Side-chain swaps in a minibinder against an ArsR/SmtB family transcription factor

The site on the ArsR/SmtB family transcription factor from Salinispora arenicola posed a problem of mixed chemistry. Its largely helical surface set leucine, valine, methionine and phenylalanine among charged and polar side chains, so a binder had to cover nonpolar patches without leaving buried polar groups unpaired. All structures and binding effects described here were computed rather than measured.

Target sequence: MVVHLFLLAGRYPGSPTCTARSKSAMVGHFANSRYDGGMATVDVLKTLASEPRLHILQWMKQPSRHFTQQDGIDMVATGVCVKQVADKLGMTQSTASQYLAMLLQADLLIAERIGKYTYYRRNEAAIARFVEAMNREL

Starting binder, 83 residues in three helices: DDIIDQLDRLVDDFDEMIRANGGAGGDSDIQIISMMIQAILFLIDLLDSLDSSDSEDSKAERRLIKALFKRLLRLLLRFLSPS

This is the structural model for those sequences.
């Protein structure tokens, strides 16, 4: 069953490498749902259609369970840095930084610079607004 | 086979898998959620491509696809919601 849908959706896995925000956002009620911040609902969903990016969001719900503590930084109130995410993913810091930037652009994270490092945490208010907006879709 | 029937069964399978896991958040849950998002994106594209004729068969098909989309979306929103 799941394999069949995956084959039907094969046109969308591995998103195009050049997926910019599309000018075709005028294609209907569902594709053009209101989401504050200027990003269409479809673009937020495309950002979430990635296992590593989904992992990052879920790990940040309980960062002490998933990330090694960094001295002097509250991982809930302030967040985690690129190195912590890269280490958890088992990927380069460049790759982790790209994933964090995509999540930030979709307004799903908050970034705070402290000294030389940037820390990322969930944007719970924006996630709640996205959930509310999607619930209004009948 | 009707693609709509396949999607309906898939939505039921996702709903059951999420309820059975109780939101444990393991690696298998992430794979399931990723596939759900891809299905949602497929349904959005499908709805956009469907004939907007006034025939009763076309209207019923669009209504069913919208219902599947809403069921999948509700599941995704439960996953995204803060714990």
């Amino acid at each position: 069953m799941v394999v069949h849908l995956f084959l039907l959706a094969g046109r969308y896995p591995g998103s195009p490498t050049c997926t910019a925000r599309s000018k075709s956002a005028m294609v209907g009620h569902f594709a053009n749902s209101r989401y504050d911040g200027g990003m269409a609902t479809v673009d937020v969903l495309k950002t979430l259609a990635s296992e590593p990016r989904l992992h990052i969001l879920q790990w940040m719900k309980q960062p002490s369970r998933h990330f090694t503590q960094q001295d002097g930084i509250d991982m809930v109130a302030t967040g985690v840095c690129v190195k912590q995410v890269a280490d958890k993913l088992g990927m380069t810091q460049s790759t982790a930084s790209q994933y964090l930037a995509m999540l930030l652009q979709a307004d799903l994270l908050i970034a705070e610079r402290i000294g030389k490092y940037t820390y990322y945490r969930r944007n719970e208010a924006a996630i709640a607004r996205f959930v509310e907006a999607m619930n209004r879709e009948l | 086979d009707d693609i709509i029937d396949q999607l309906d069964r898939l939505v039921d399978d996702f709903d059951e898998m999420i309820r059975a896991n109780g939101g444990a958040g393991g690696d298998s849950d992430i794979q399931i959620i990723s596939m759900m998002i891809q299905a949602i994106l497929f349904l959005i594209d499908l709805l956009d491509s469907l004939d907007s004729s006034d025939s009763e068969d076309s209207k019923a098909e669009r209504r069913l696809i919208k219902a599947l989309f809403k069921r999948l979306l509700r599941l995704l929103l439960r996953f995204l919601s803060p714990s």

Each mutant was compared with the parent, the best design up to that point. All swaps were in the binder.

According to the prediction, F42T with F79D made the binder worse at holding the target. In helix 2, Phe42 had rested against target Leu8 and Ala9, whereas threonine met Leu5. In helix 3, Asp79 kept the backbone hydrogen bond to target Lys61 but traded packing against Gln58 for another backbone bond. Losing aromatic surface probably cost more than this repaid, though neither swap was isolated.

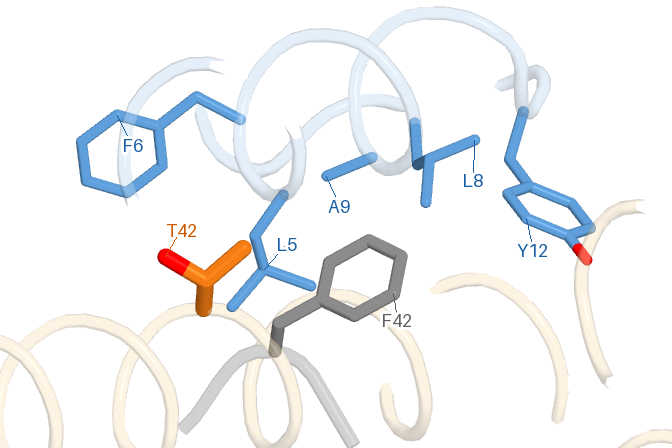
F42T beside target Leu5, Phe6, Leu8, Ala9 and Tyr12, with the old side chain gray, the new one orange and target residues blue. The close-ups each come from a single predicted structure, whose polar contacts are dashed; a bond that most other predictions lack is treated as absent in the text.

What Q31R with I37V did to predicted binding was improve it, and this mutant became the parent. Arg31 lay against target Glu51 as glutamine had, now offering a complementary charge, although no salt bridge appeared. Val37 kept target Leu48 and Ala49 while releasing Leu45 and Leu54. Charge attraction, an easier fit for the smaller branched residue, or both could explain the gain.

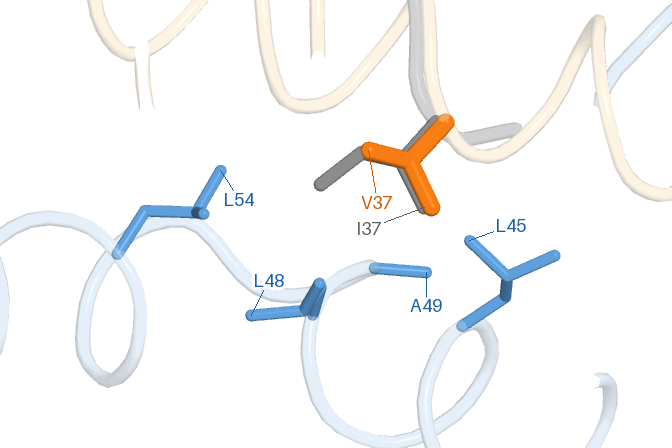
I37V among target Leu45, Leu48, Ala49 and Leu54.

I40M with I44P was binding-neutral in the model and was not kept. Met40 settled against target Leu45, which isoleucine had only grazed, and Pro44 contacted target Val27 in place of Phe30. These exchanges of one nonpolar contact for another may have roughly balanced.

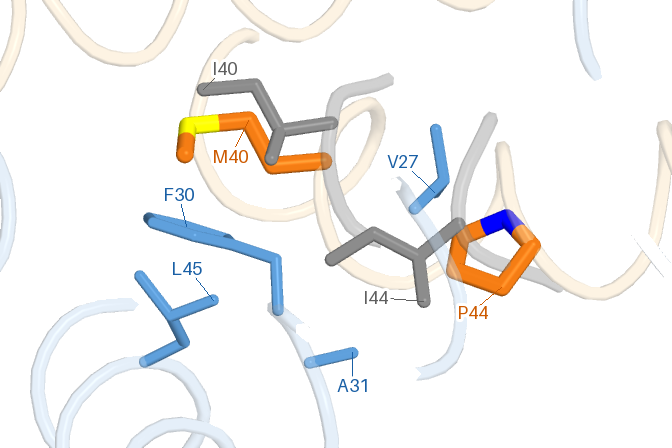
I44P and I40M near target Val27, Phe30, Ala31 and Leu45.

The main finding for I30V, S34A, I44P and L75H together was that they strengthened the predicted interaction, giving a new parent. Val30 retained target Glu51, Leu54 and His55 but left Gln58, which formed a backbone hydrogen bond with binder Ser28 as the binder shifted. Ala34 remained a marginal contact, Pro44 again met target Val27, and position 75 had no stable partner before or after. Binder Ile40 and Leu76 gained target Phe30 and Leu48, respectively. Better seating of the helices was a plausible cause, but no single swap could be credited.

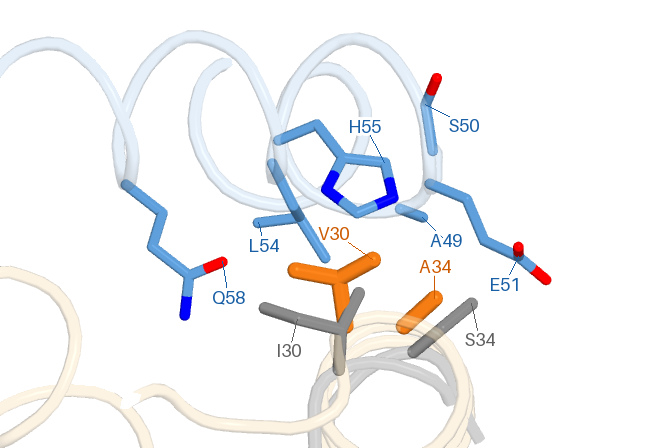
I30V and S34A facing target Ala49, Ser50, Glu51, Leu54, His55 and Gln58.

D27Y, I40L, S49K and L68I appeared to have essentially no effect on computed binding, and the parent stayed. Asp27's salt bridge to target Arg65 and packing against Gln58 gave way to a backbone hydrogen bond between Tyr27 and Gln58. Leu40 loosened from target Phe30 and Leu45, while Lys49 and Ile68 made no lasting contact. The salt bridge seemed dispensable in this setting.

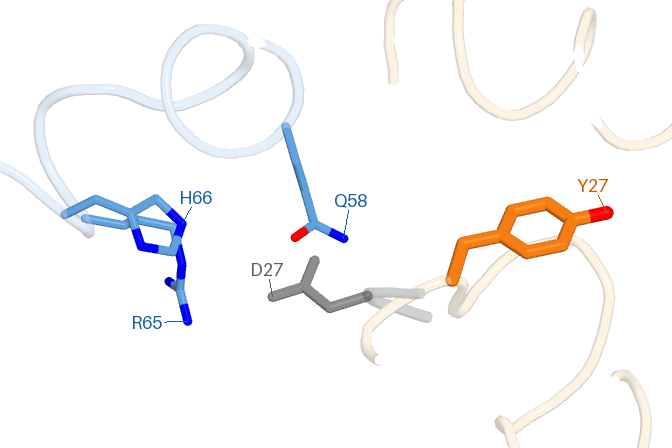
D27Y near target Gln58, Arg65 and His66.

For the binder carrying M17I and S81Q, predicted association was on par with the parent, which was retained. Ile17 in helix 1 lost methionine's contact with target Met1. In the binder's terminal loop, Gln81 preserved serine's backbone hydrogen bond to target Lys61 and also reached Val131. The changes may have cancelled, or each may have mattered little.

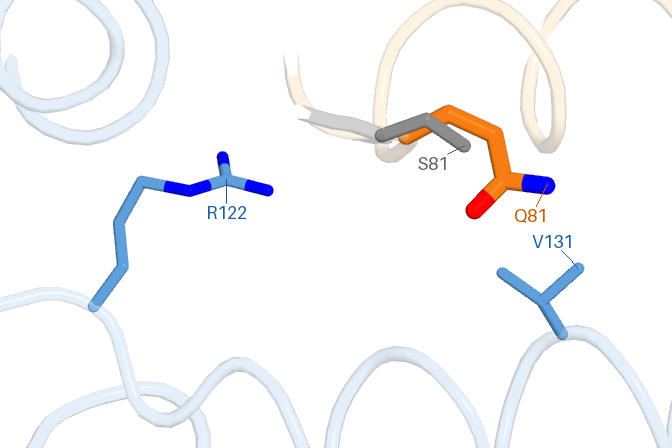
S81Q beside target Arg122 and Val131.

By the prediction, V30R with R74M made the binder far worse at holding the target. Val30 had fitted against target Glu51, Leu54 and His55, but arginine kept only His55. The binder shifted, and its Arg31 lost target Glu51. Met74 drew closer to target Leu138 than arginine had. The likelier cause was a long, charged side chain at position 30, where a compact nonpolar one had sat.

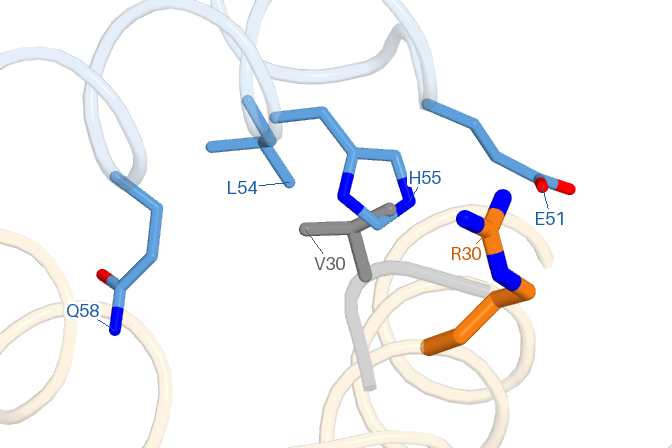
V30R against target Glu51, Leu54, His55 and Gln58.

The effect of F14I with L76Q was to reduce predicted binding sharply. Phe14 had lacked a stable target contact, whereas Leu76 in helix 3 had leaned on target Leu48. The mutant could not be placed reliably on the target, leaving no new contacts to interpret. A polar amide may have suited that leucine-rich patch poorly, or either swap may have disturbed the binder's fold.

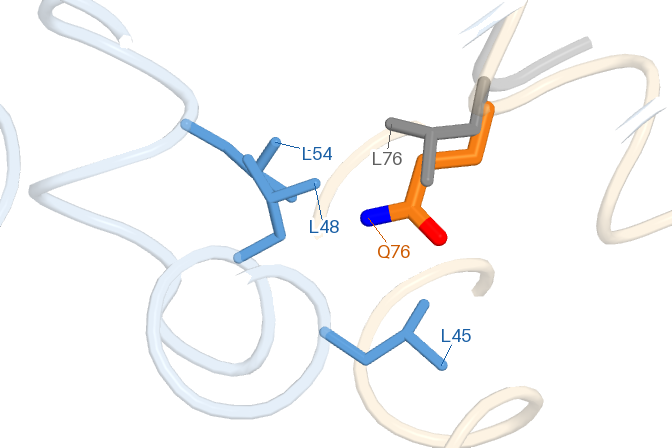
L76Q with target Leu45, Leu48 and Leu54.

I40L with P82K was neutral for modelled binding and was set aside. Leu40 gave up isoleucine's contacts with target Phe30 and Leu45. Lys82 in the terminal loop lay against target Glu124, which proline had only brushed. This pairing of opposite charges might have offset the lost packing.

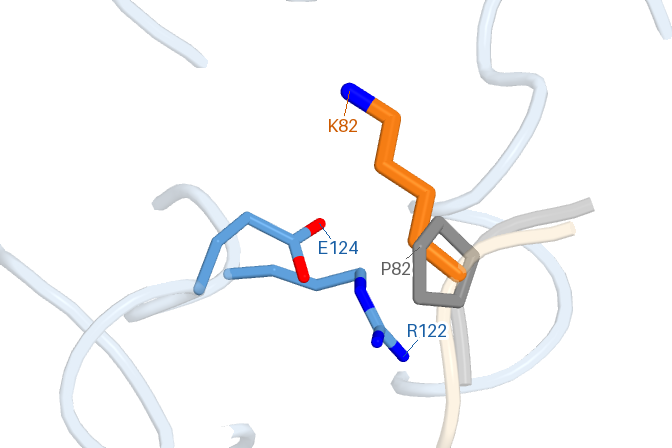
P82K near target Arg122 and Glu124.

The point to note about L10F, I33V, F42M and L77M was that they left the predicted interaction about where it stood, so none was kept. Phe10 held target Leu5 and exchanged Leu8 for Met1, while Val33 still met target Leu54. Met42 engaged target Leu5 and Ala9, where phenylalanine had just skimmed Ala9. Met77 added target Leu138 to Val131, Met134 and Asn135. Every replacement remained hydrophobic, which probably explained the tolerance.

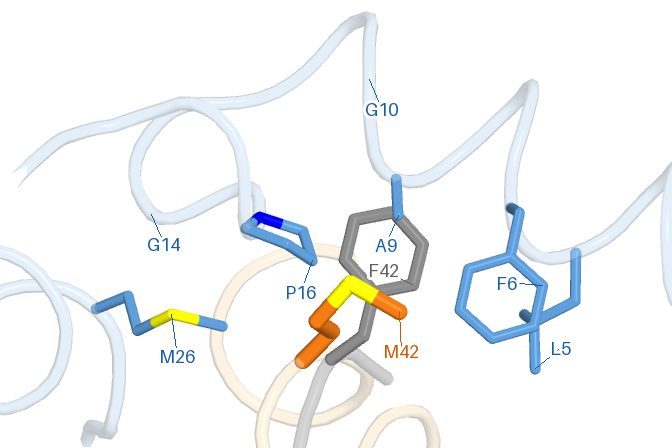
F42M among target residues including Leu5, Phe6, Ala9 and Met26.

L10R, I40F, L41I and L80T appeared to impair computed binding severely. Thr80 in helix 3 kept target Leu48 and the backbone hydrogen bond to Arg122 but lost Phe130. Arg10 moved from target Leu5 and Leu8 to Met1 and His4, and Phe40 left target Phe30 and Leu45 for Leu5. Ile41 kept leucine's partners despite a shift of the binder. Polar groups replacing leucines, and extra bulk at position 40, were both plausible causes.

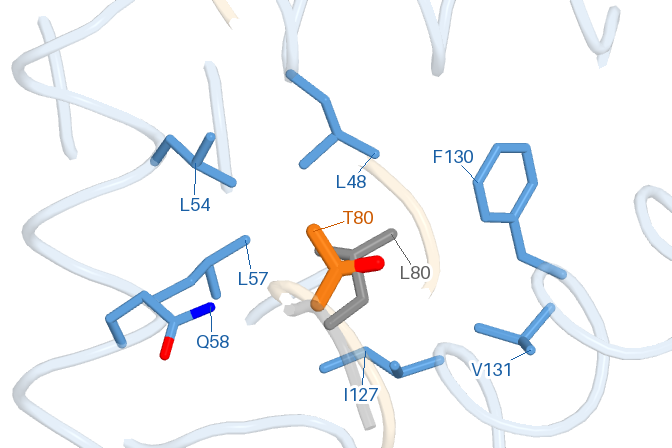
L80T among target residues including Leu48, Leu57, Ile127, Phe130 and Val131.

With L43I and S81L, predicted association was favored over the parent, and both swaps were carried forward. Ile43 made only glancing contact with target Val27, where leucine had no stable partner. Leu81 kept the backbone hydrogen bond to target Lys61 and added Val131, which binder Leu80 now also touched. Binder Asp27 gained a hydrogen bond to target Trp59, and binder Gly25 took over Ser28's backbone bond to target Gln58. Gln81 had reached the same valine without a net gain, suggesting that a nonpolar partner suited it better, though the accompanying swaps differed.

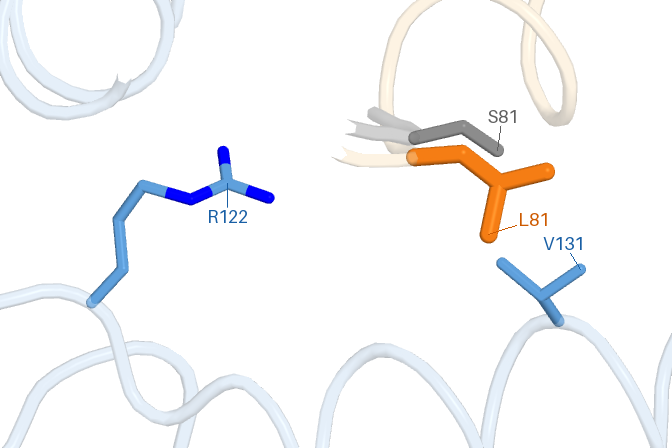
S81L beside target Arg122 and Val131.

According to the model, V37A with D48E left the binder worse at holding the target. In this parent Val37 touched target Leu45, Leu48 and Ala49, and alanine no longer reached Leu45. Glu48 met target Met26, whereas aspartate had skirted Pro16 and Thr19. The hydrogen bond to target Trp59 also disappeared. Alanine probably underfilled the nonpolar patch.

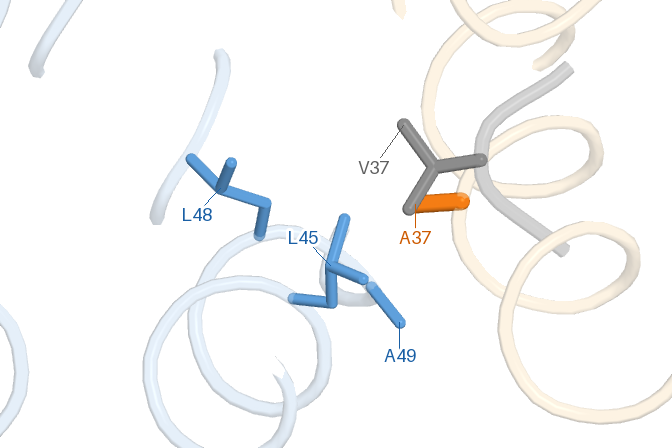
V37A facing target Leu45, Leu48 and Ala49.

What I33T with E56P did to predicted binding was reduce it. Thr33 still touched target Leu54, but brought a hydroxyl where isoleucine had offered only hydrocarbon, and the bond to target Trp59 was lost. Position 56 made no stable target contact in either form, though proline could have strained helix 3.

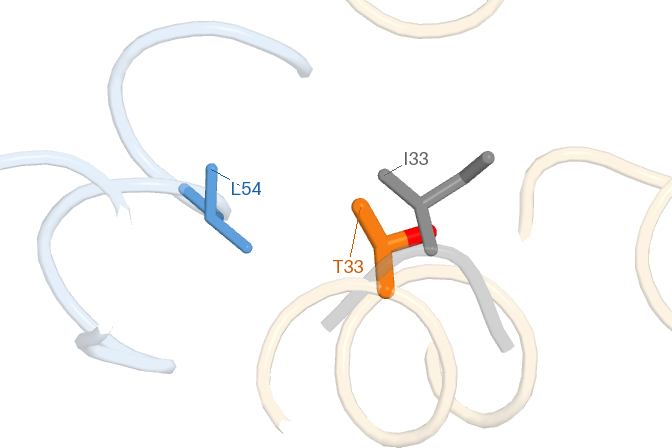
I33T beside target Leu54.

G26P with I33T was a loss for modelled binding. Pro26, like the loop glycine it replaced, only grazed target Gln58, and Thr33 remained against target Leu54. The binder shifted, and its Gly25 and Asp27 lost their hydrogen bonds to target Gln58 and Trp59. A stiffer loop may have added to the cost of polarity at position 33.

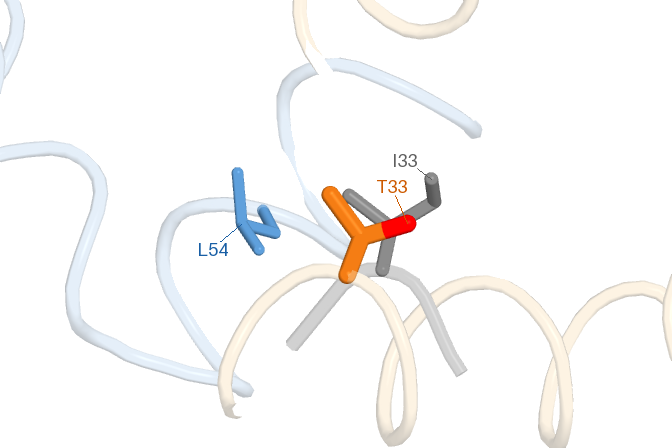
I33T with target Leu54.

The finding for I33T with D48E was that the pair weakened the predicted interaction. Thr33 kept target Leu54, Glu48 found no lasting partner, and the binder again shifted and lost the bonds to target Gln58 and Trp59. I33T was never tested alone, but losses with three different companions implicated it. Since the similarly sized valine had been tolerated earlier, polarity seemed the likelier problem.

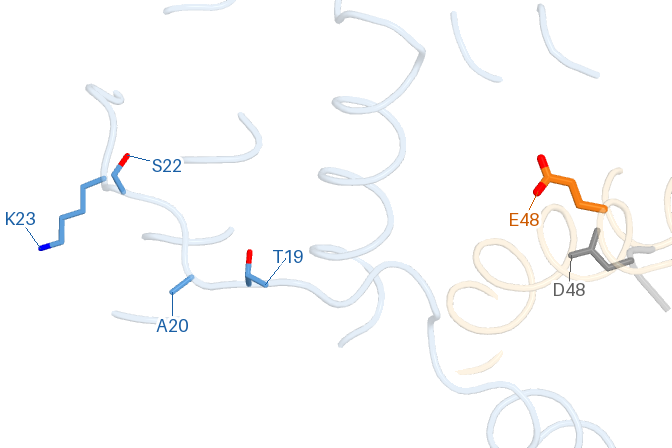
D48E near target Thr19, Ala20, Ser22 and Lys23.

V30A with L41Y appeared to impair predicted binding. Ala30 retained target Leu54 and His55 but lost Glu51 and Gln58, which valine touched in this parent. Tyr41 preserved leucine's contacts with target Leu45 and Lys46 and added a hydrogen bond to the Lys46 backbone. Farther away, binder Leu77 and Leu80 lost target Asn135 and Val131, respectively. The new bond apparently did not repay the lost packing.

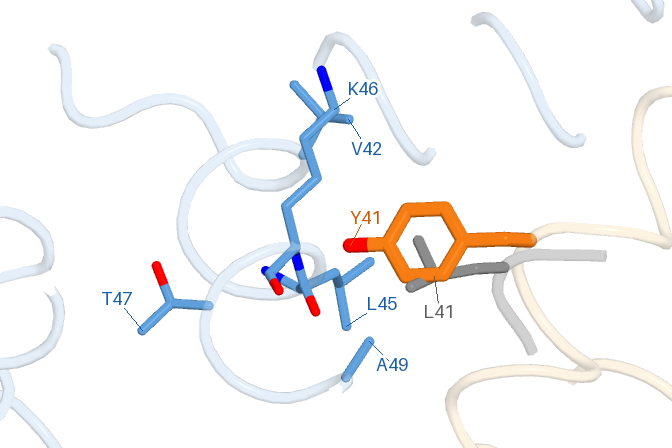
L41Y among target Val42, Leu45, Lys46, Thr47 and Ala49.

For the binder carrying R31L, V37I, L73F and L81I, computed association was disfavored relative to the parent. Leu31 still touched target Glu51 but offered no opposite charge. Ile37 added target Leu54, Phe73 added target Phe30 and Leu45 to Met134 and Leu138, and Ile81 kept leucine's contacts. The binder shifted, losing contacts with target Phe6 and Asn135. The contacts gave no clear explanation, though crowding or the missing charge may have outweighed the extra packing.

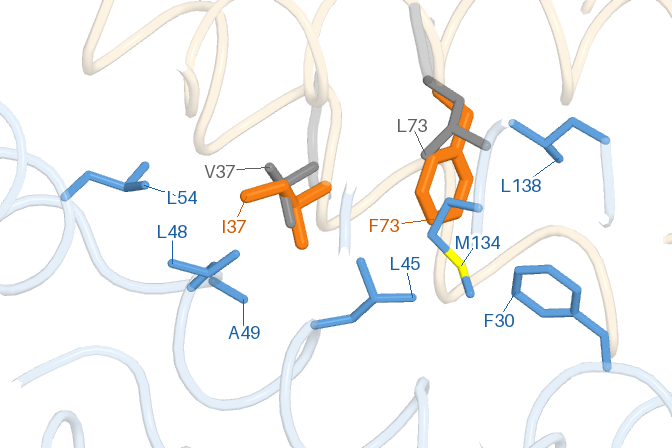
L73F and V37I among target Phe30, Leu45, Leu48, Ala49, Leu54, Met134 and Leu138.

The best design overall was the parent established by L43I and S81L, which also carried I30V, Q31R, S34A, I37V, I44P and L75H. It was predicted to bind far better than the starting binder, with a confidently modelled interface.

Final sequence: DDIIDQLDRLVDDFDEMIRANGGAGGDSDVRIIAMMVQAILFIPDLLDSLDSSDSEDSKAERRLIKALFKRLLRHLLRFLLPS

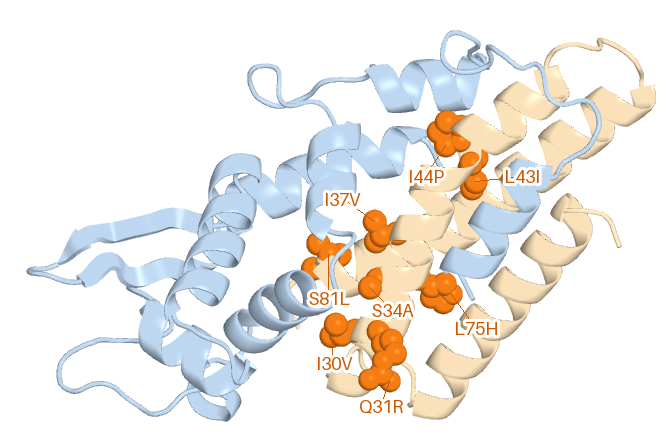
The whole final complex, with the target pale blue, the binder pale orange and side chains that differ from the start as orange spheres.

The predictions favored a largely hydrophobic interface carried by binder helices 2 and 3. On helix 2, they favored compact branched side chains: Val30 against target Glu51, Leu54 and His55, isoleucine or valine at position 33 against target Leu54, and Val37 against target Leu45, Leu48 and Ala49. Binder Arg31 offered positive charge beside target Glu51, and binder Leu41 covered target Leu45 and Lys46. Along helix 3 and the following loop, leucines at 73, 76, 77, 80 and 81 covered target Leu48, Phe130, Val131, Met134 and Leu138, while binder Phe79 lay against target Leu54 and Gln58. Hydrogen bonds to target Gln58, Trp59, Lys61 and Arg122 complemented this packing.

Conservative hydrophobic swaps at binder positions 10, 40, 42 and 77 appeared tolerable. The predictions disfavored mutants with polar or charged residues at 10, 30, 33, 42, 76, 79 or 80, alanine at 30 or 37, or aromatic bulk at 40, 41 or 73. Because swaps always came in groups, these preferences remained inferences, with the most consistent support for keeping positions 30, 33 and 37 nonpolar and closely matched in size to their target surfaces.